The target is a DUF2730 family protein from Bilophila. Its binding site lies along helices, where leucines and isoleucines form a long hydrophobic strip bordered by polar and charged side chains.

Target sequence: MKDLWNNIVTFGPWVLSAVQFAGLAALFWLRTTFVSSKTFADYAEETDRRVTDAEQSLKRITMKLDQLPRSEDIYNLKLLLKDLEGKQNALVEQNRGIAASLARVENQLAMLFEHHL

The starting design was a 74-residue minibinder with two helices: DKKKKKLIKSLKKLLNDVDKQEDKNEKLMDAIEDADDDDADSIKDIMKLAAEVKKAQAELEDKVDINILKVGLS

The two are predicted to dock like this:
Amino acid sequence: MKDLWNNIVTFGPWVLSAVQFAGLAALFWLRTTFVSSKTFADYAEETDRRVTDAEQSLKRITMKLDQLPRSEDIYNLKLLLKDLEGKQNALVEQNRGIAASLARVENQLAMLFEHHL
Amino acid sequence: DKKKKKLIKSLKKLLNDVDKQEDKNEKLMDAIEDADDDDADSIKDIMKLAAEVKKAQAELEDKVDINILKVGLS
């Protein structure tokens, strides 16, 4: 019985360290989520490259379509390709906004959990 | 001609899928704005949603590449 009390007193500072460790483990868990935020940013950059390549391909295709005899189907294809180009650029901008917002949330959480007075 | 009309239908479907992806991105942005900074579970749910949005967009861009190739071959 006295040995159990001495063990509790000896481990009293360890209980406080365990609370701090739990806080650090929660921050580490959130840093794993922040790794997911970086993964989204990397994917947004890859998507930007894919959209840029698609724009070049769409330009080439549109120029070839301009060389063909005009028809309603050719005109409709050109309109749809232009619309696709615009919508893909809008998606790239949305992804950049999402990546920035996730980075801001990541910083706010890291500062709250790691920050001291 | 029927091949061109099939391509037009495929592109219209693709544009609808792009609109759906824009809606998913907007929902994610709204979730980020509404997040409770003190709630770690709220942030975890946002990151799960972000992973789902990323996956859906990768699939969409694959469809875009396929449709661009189809038009280029026509």
């Amino acid at each position: 019985m006295k040995d159990l009390w001495n063990n509790i007193v000896t481990f009293g500072p360890w209980v406080l360290s365990a609370v701090q460790f739990a806080g650090l483990a929660a921050l580490f868990w959130l840093r794993t989520t922040f790794v997911s935020s970086k993964t989204f940013a990397d994917y947004a950059e890859e998507t930007d490259r894919r959209v840029t390549d698609a724009e070049q391909s769409l330009k080439r295709i549109t120029m070839k379509l301009d060389q063909l005899p005009r028809s309603e189907d050719i005109y409709n294809l050109k309109l749809l390709l232009k619309d696709l180009e615009g919508k893909q650029n809008a998606l790239v901008e949305q992804n950049r906004g999402i990546a920035a917002s996730l980075a801001r949330v990541e910083n706010q959480l890291a500062m709250l959990f790691e920050h001291h007075l | 001609d029927k091949k061109k009309k099939k391509l037009i239908k495929s592109l219209k479907k693709l544009l609808n899928d792009v609109d759906k992806q824009e809606d998913k991105n907007e929902k994610l942005m709204d979730a980020i704005e509404d997040a409770d900074d003190d709630d770690a579970d709220s942030i975890k749910d946002i990151m799960k949603l972000a992973a789902e949005v990323k996956k859906a967009q990768a699939e969409l861009e694959d469809k875009v590449d396929i449709n661009i190739l189809k038009v280029g071959l026509s």

All structures and binding outcomes here were computed from models of the complex, and none was measured. The binder's first helix ran along the target from Asp73 to Leu102, while its second lay mainly against the target's Phe40 to Leu58. Each variant made replacements in the running best binder, initially the starting design.

## Variant 1: position 68

The first replacement was isoleucine 68 to glutamine, in the second helix, where the isoleucine rested against the target's Ala54 and Leu58. This variant was predicted to associate far less readily than the running best. It had no reliable pose to inspect, but a polar amide probably suited this hydrophobic patch poorly.

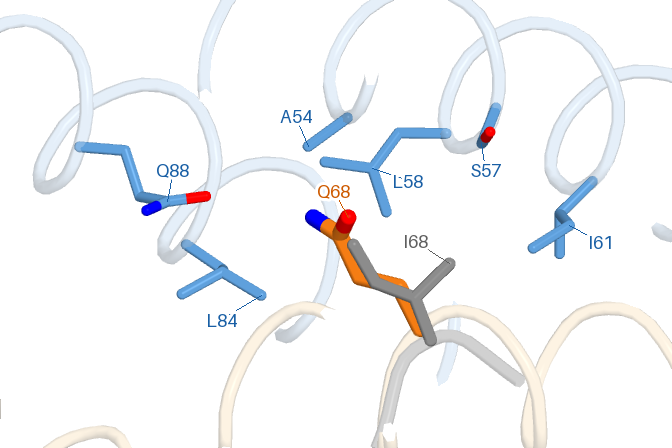
Isoleucine 68 to glutamine is overlaid on the earlier pose, with the old side chain gray, the new one orange, and target residues including Ala54, Leu58 and Ile61 blue. These views use one predicted model apiece and draw its polar contacts as dashes; a bond that most other predictions lack is treated as absent in the text.

## Variant 2: position 46

Isoleucine 46 to phenylalanine enlarged a second-helix residue that only grazed the target's Leu102. The swap left a much weaker predicted binder, with no dependable placement. A residue that hardly meets the target can still support the binder's fold, which the ring may have disturbed.

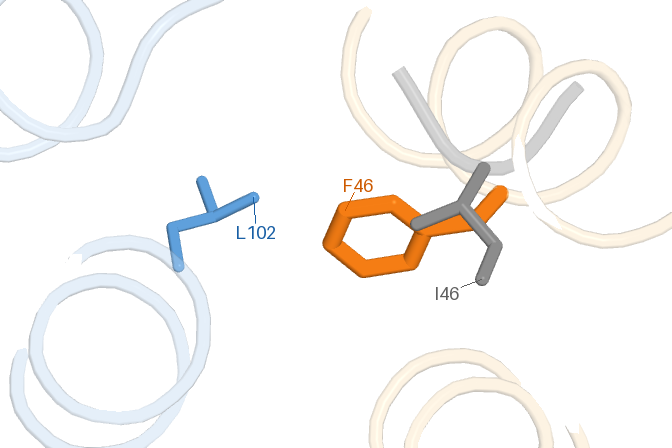
Isoleucine 46 to phenylalanine is shown beside the target's Leu102.

## Variant 3: positions 4, 8 and 71

This variant combined lysine 4 to phenylalanine, isoleucine 8 to valine and valine 71 to leucine. On the target, the lysine touched Asp73 and Ile74, the isoleucine met Asp73, Asn76, Leu77 and Leu80, and the valine brushed Ile61 and Leu81. The computed verdict was reduced binding. The pose was uncertain, and no single replacement could be blamed.

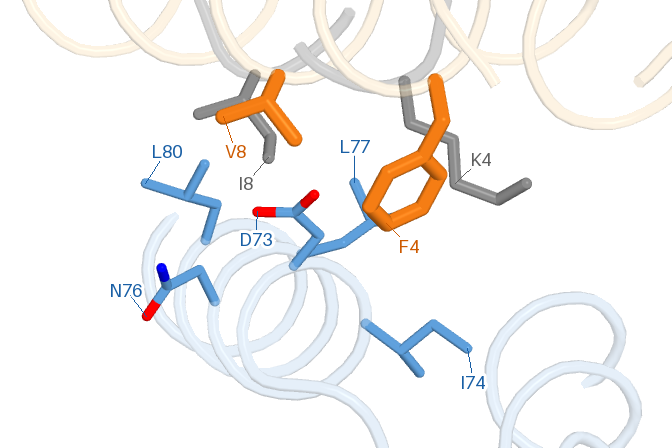
Isoleucine 8 to valine and lysine 4 to phenylalanine appear with the target's Asp73, Ile74, Leu77 and Leu80.

## Variant 4: position 29

Methionine 29 to glutamine altered a first-helix residue lying against the target's Ile98. Predicted binding went up, and this became the running best. The glutamine kept that contact and added a hydrogen bond to the target's Ser101. It probably helped by offering a similar reach with a polar tip, suited to the serine's hydroxyl.

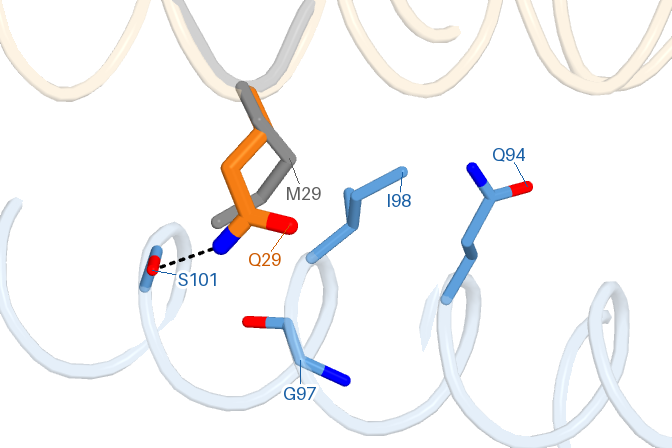
Methionine 29 to glutamine is shown near the target's Gln94, Ile98 and Ser101.

## Variant 5: positions 8, 60 and 65

Isoleucine 8 to leucine came with leucine 60 to phenylalanine and aspartate 65 to alanine. The old residues respectively met the target's patch around Leu77, skimmed its Leu91 and formed a salt bridge with its Arg50. In short, binding was expected to be much worse. No trustworthy pose emerged. Alanine could not have kept the salt bridge, though either change in hydrophobic shape might also have hurt.

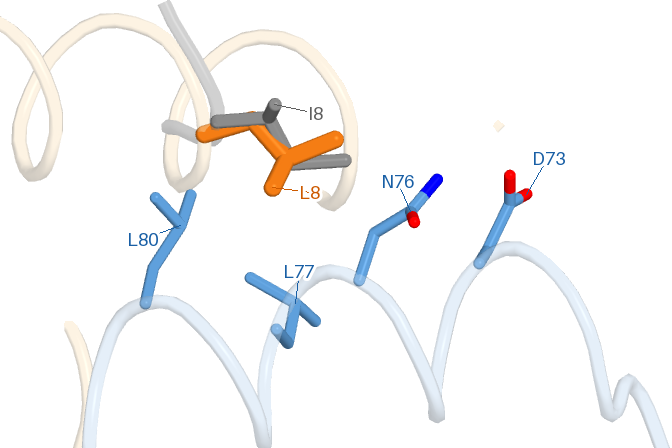
Isoleucine 8 to leucine appears among the target's Asp73, Asn76, Leu77 and Leu80.

## Variant 6: positions 28 and 57

Leucine 28 to asparagine was paired with glutamine 57 to tyrosine. In the running best, the leucine leaned on the target's Ile98 and the glutamine on its Tyr43. Modelled binding dropped sharply, leaving the placement unresolved. Lost hydrophobic packing and crowding by the new ring were both plausible causes.

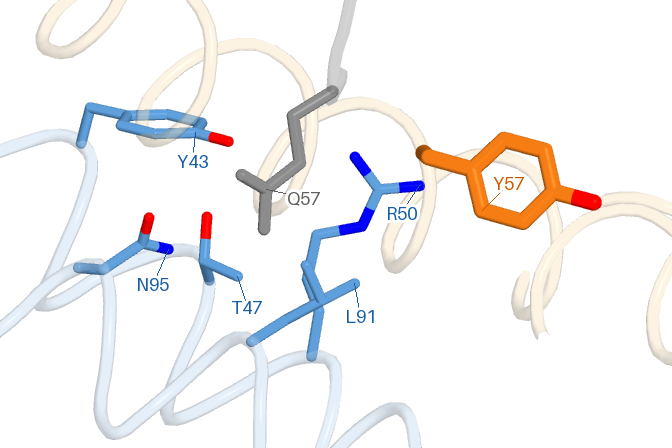
Glutamine 57 to tyrosine is overlaid on the earlier pose near the target's Tyr43, Thr47 and Leu91.

## Variant 7: position 7

Leucine 7 to phenylalanine changed a first-helix residue in marginal contact with the target's Leu77. The variant was predicted to engage the target far less readily than the running best. Its pose was too uncertain to explain why, although the ring may have lacked room.

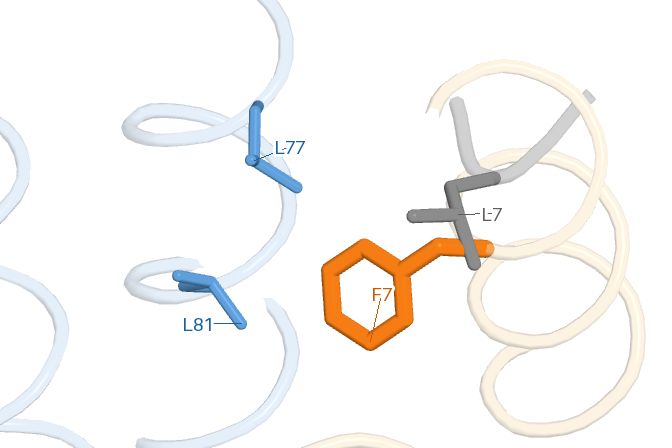
Leucine 7 to phenylalanine is shown with the target's Leu77 and Leu81.

## Variant 8: positions 54, 60 and 72

The replacements were lysine 54 to proline, leucine 60 to alanine and glycine 72 to alanine. The lysine lay against the target's Thr39 and Tyr43, while the leucine and glycine just reached its Leu91 and Ile61, respectively. Together the swaps made a far weaker predicted binder with no settled pose. Proline was a natural suspect because it interrupts a helix's backbone hydrogen bonds, but it was not tested alone.

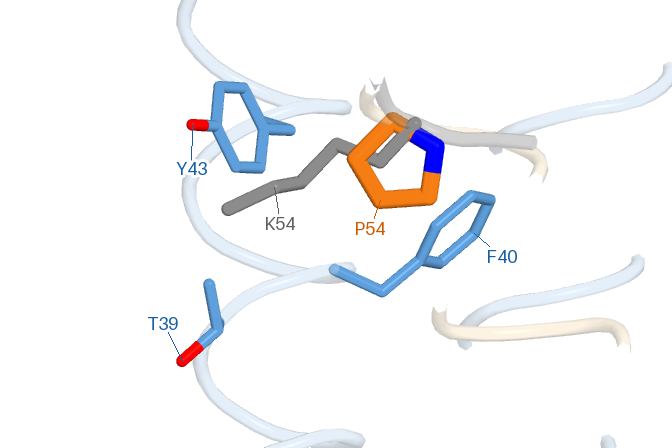
Lysine 54 to proline appears beside the target's Thr39, Phe40 and Tyr43.

## Variant 9: position 72

Glycine 72 to phenylalanine added a side chain near the end of the second helix, where the glycine lightly touched the target's Ile61. The predicted verdict was greatly reduced binding. No reliable contacts were available, so a clash from the added bulk remained only a guess.

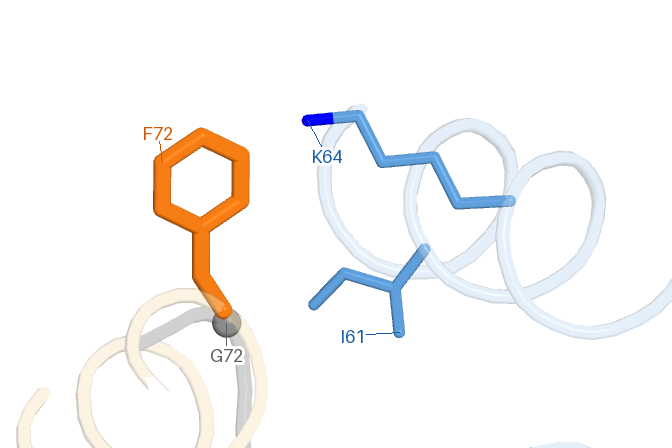
Glycine 72 to phenylalanine is shown near the target's Ile61 and Lys64.

## Variant 10: position 8

Isoleucine 8 to valine now appeared alone, at the residue nestled among the target's Asp73, Asn76, Leu77 and Leu80. Computed binding was down against the running best. Valine kept the other contacts but lost the target's Asp73, which also lost its salt bridge to the binder's Lys5 and its hydrogen bond to the backbone of the binder's Asp1. Removing one carbon apparently loosened this end of the interface.

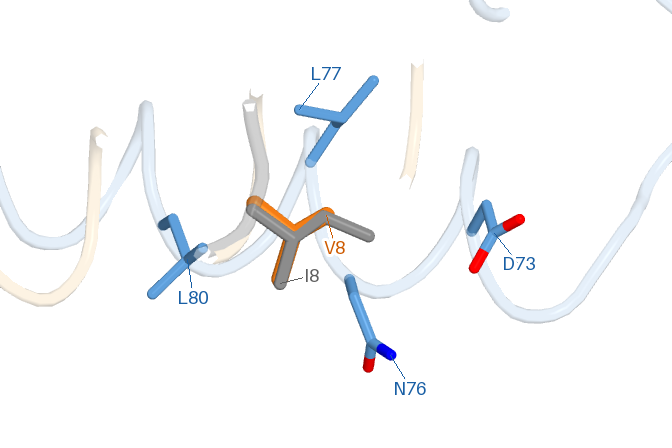
Isoleucine 8 to valine appears with the target's Asp73, Asn76, Leu77 and Leu80.

## Variant 11: positions 47 and 57

Methionine 47 to leucine accompanied glutamine 57 to valine. The methionine touched the target's Ser36, and the glutamine its Tyr43. The prediction, briefly, was much worse binding. The binder could not be placed with confidence. Both new side chains branch closer to the backbone, and either might have fitted awkwardly.

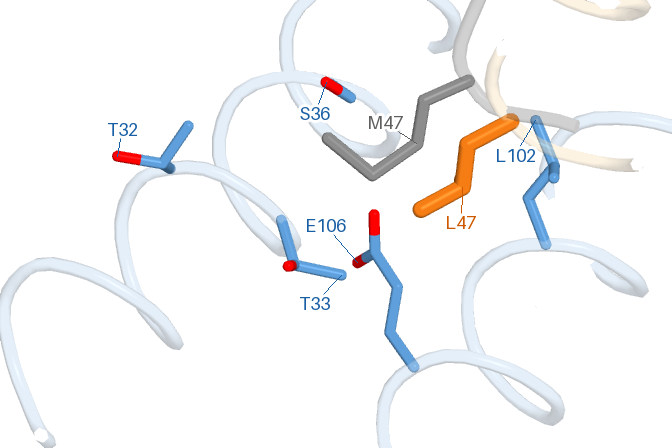
Methionine 47 to leucine is shown near the target's Thr33, Ser36 and Leu102.

## Variant 12: positions 57 and 68

Glutamine 57 to glycine was combined with isoleucine 68 to leucine. The glutamine rested on the target's Tyr43, and the isoleucine on its Ala54, Leu58 and Ile61. Predicted binding rose greatly, and both replacements joined Gln29 in the running best.

The leucine kept the same partners, while the glycine scarcely reached the target's Tyr43. The binder's Glu61 gained contact with the target's Thr47, but binder Gln29 lost its hydrogen bond to target Ser101, and binder Val64 left target Gln88. Less bulk at 57 or a better shape at 68 may have improved the helix's seating, though the contacts did not explain so large a gain.

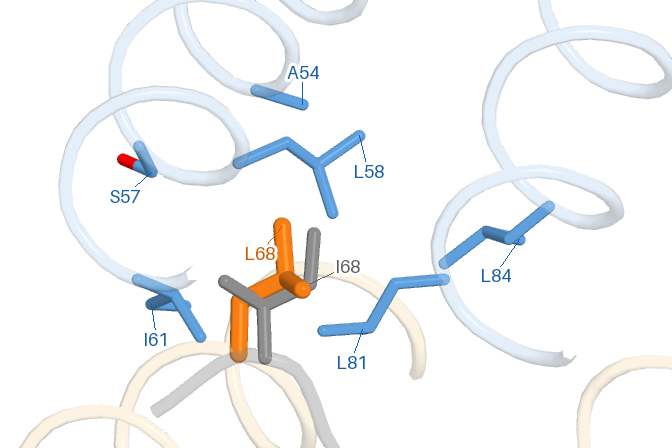
Isoleucine 68 to leucine appears among the target's Ala54, Leu58, Ile61 and Leu84.

## Variant 13: positions 4, 15 and 18

This variant brought together lysine 4 to glutamine, leucine 15 to serine and valine 18 to glutamine. On the target, the lysine met Asp73 and Ile74, the leucine met Leu80, Asp83, Leu84 and Lys87, and the valine met Lys87 and Leu91. It was predicted to associate about as readily as the running best and was not kept.

The binder's Gln4 touched the target's Asp73 and Leu77, and its Ser15 hydrogen-bonded to the target's Asp83 and Lys87. Its Gln18 lay against the target's Leu84 and Lys87, hydrogen-bonding to that leucine's backbone and to target Gln88. These bonds may have offset the lost hydrophobic packing.

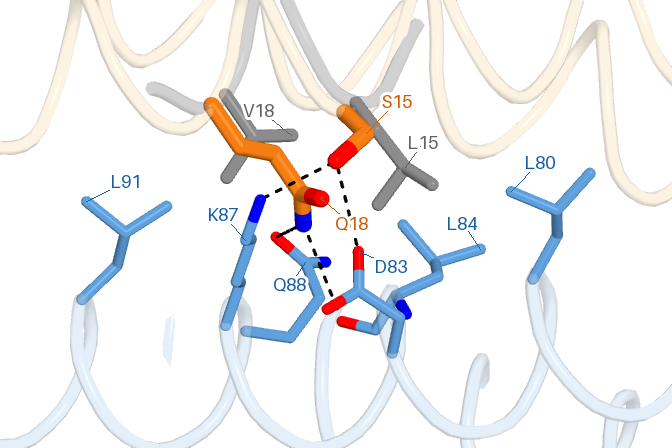
Valine 18 to glutamine and leucine 15 to serine are shown with the target's Asp83, Leu84, Lys87 and Gln88.

## Variant 14: positions 4, 8 and 11

Lysine 4 to asparagine came with isoleucine 8 to tyrosine and leucine 11 to valine. On the target, the lysine touched Asp73 and Ile74, the isoleucine Asp73, Leu77 and Leu80, and the leucine Leu80 and Leu81. These swaps left a much weaker binder in the model.

The asparagine only grazed the target's Ile74, the tyrosine traded target Asp73 for Asn76, and the valine retained the leucine's partners. The binder's Val64 shifted from target Leu84 to Gln88. The combined size changes may have spoiled a close fit.

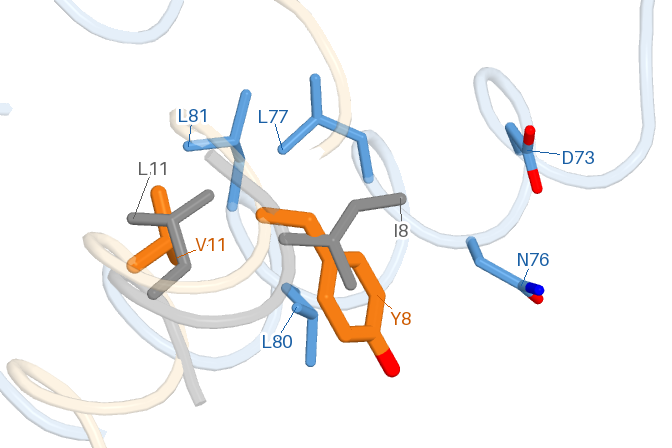
Isoleucine 8 to tyrosine and leucine 11 to valine appear with the target's Asn76, Leu77, Leu80 and Leu81.

## Variant 15: positions 15, 18 and 50

Leucine 15 to serine and valine 18 to glutamine returned, now with alanine 50 to glutamine. The leucine and valine lay along the target from Leu80 to Leu91, while the alanine only brushed its Val35, Phe40 and Leu102. The computed verdict was improved binding, and all three were carried forward.

The binder's Ser15 and Gln18 repeated their hydrogen bonds, and its Gln50 settled against the target's Phe40 and Leu102. Elsewhere, binder Asp37 reached target Leu112, binder Lys54 reached target Phe40, and binder Gln29 regained target Ser101 while leaving Ile98. The binder's Met47 lost the target's Leu102. Comparison with variant 13 suggested that Gln50 helped by filling a gap, although retaining the binder's Lys4 could also have mattered.

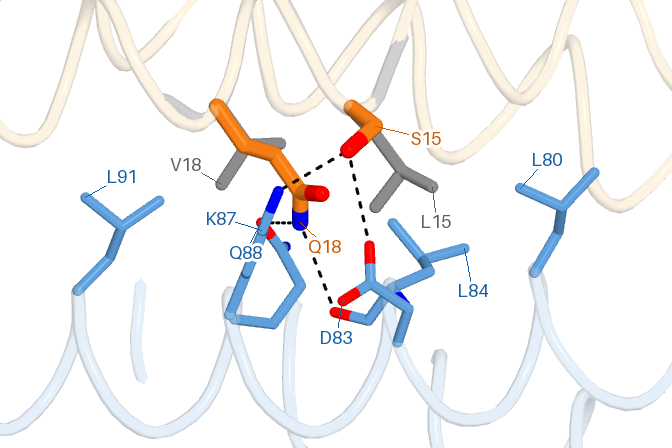
Valine 18 to glutamine and leucine 15 to serine appear beside the target's Asp83, Leu84, Lys87 and Gln88.

## Variant 16: position 32

Isoleucine 32 to alanine trimmed a first-helix residue resting on the target's Ser101 and Leu102. Predicted binding was roughly flat, so the running best stood. The alanine made only glancing contact with those residues and target Val105. New contacts, from binder Gln29 to target Ile98 and binder Ile43 to target Leu30, may have compensated.

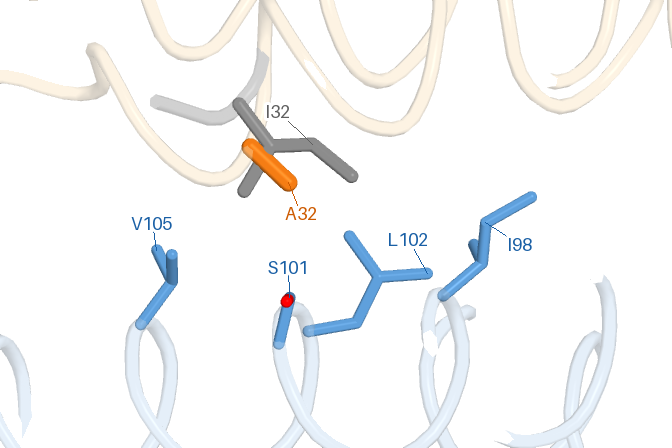
Isoleucine 32 to alanine is shown near the target's Ser101, Leu102 and Val105.

## What the target wanted

The overall best was variant 15: DKKKKKLIKSLKKLSNDQDKQEDKNEKLQDAIEDADDDDADSIKDIMKLQAEVKKAGAELEDKVDINLLKVGLS

It carried Ser15, Gln18, Gln29, Gln50, Gly57 and Leu68, had a confidently modelled interface, and was predicted to bind far better than the start.

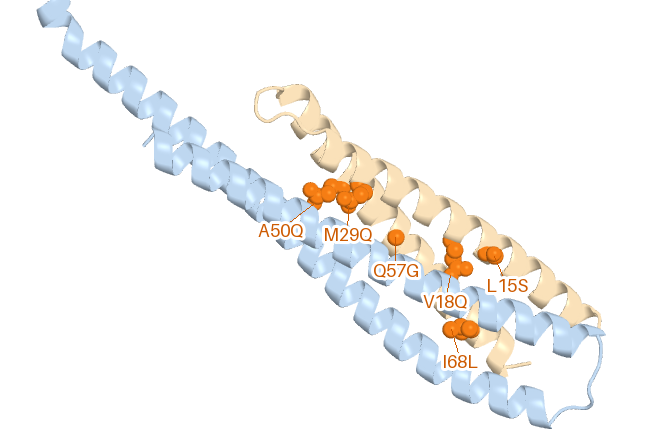
The final complex shows the target in pale blue and the binder in pale orange, with side chains that differ from the start as orange spheres.

The predictions favored hydrophobic side chains of particular shapes: isoleucine at binder position 8, against the target's Leu77 and Leu80, and leucine at 68, against its Ala54, Leu58 and Ile61, the latter tested only with glycine at 57. The best design also retained the binder's Leu11, Leu14 and Leu28, along with salt bridges from its Lys5 to target Asp73, Asp19 to target Lys87, and Asp62 and Asp65 to target Arg50.

Polar side chains were favored where they found partners, most clearly glutamine at binder position 29 beside the target's Ser101. Serine at 15 and glutamine at 18 and 50 were favored as a group, while position 32 tolerated alanine. The predictions argued against phenylalanine at binder positions 7, 46 and 72, glutamine at 68 and valine at 8, and less directly against proline within the second helix. Light contact with the target was no assurance that an aromatic ring would be tolerated.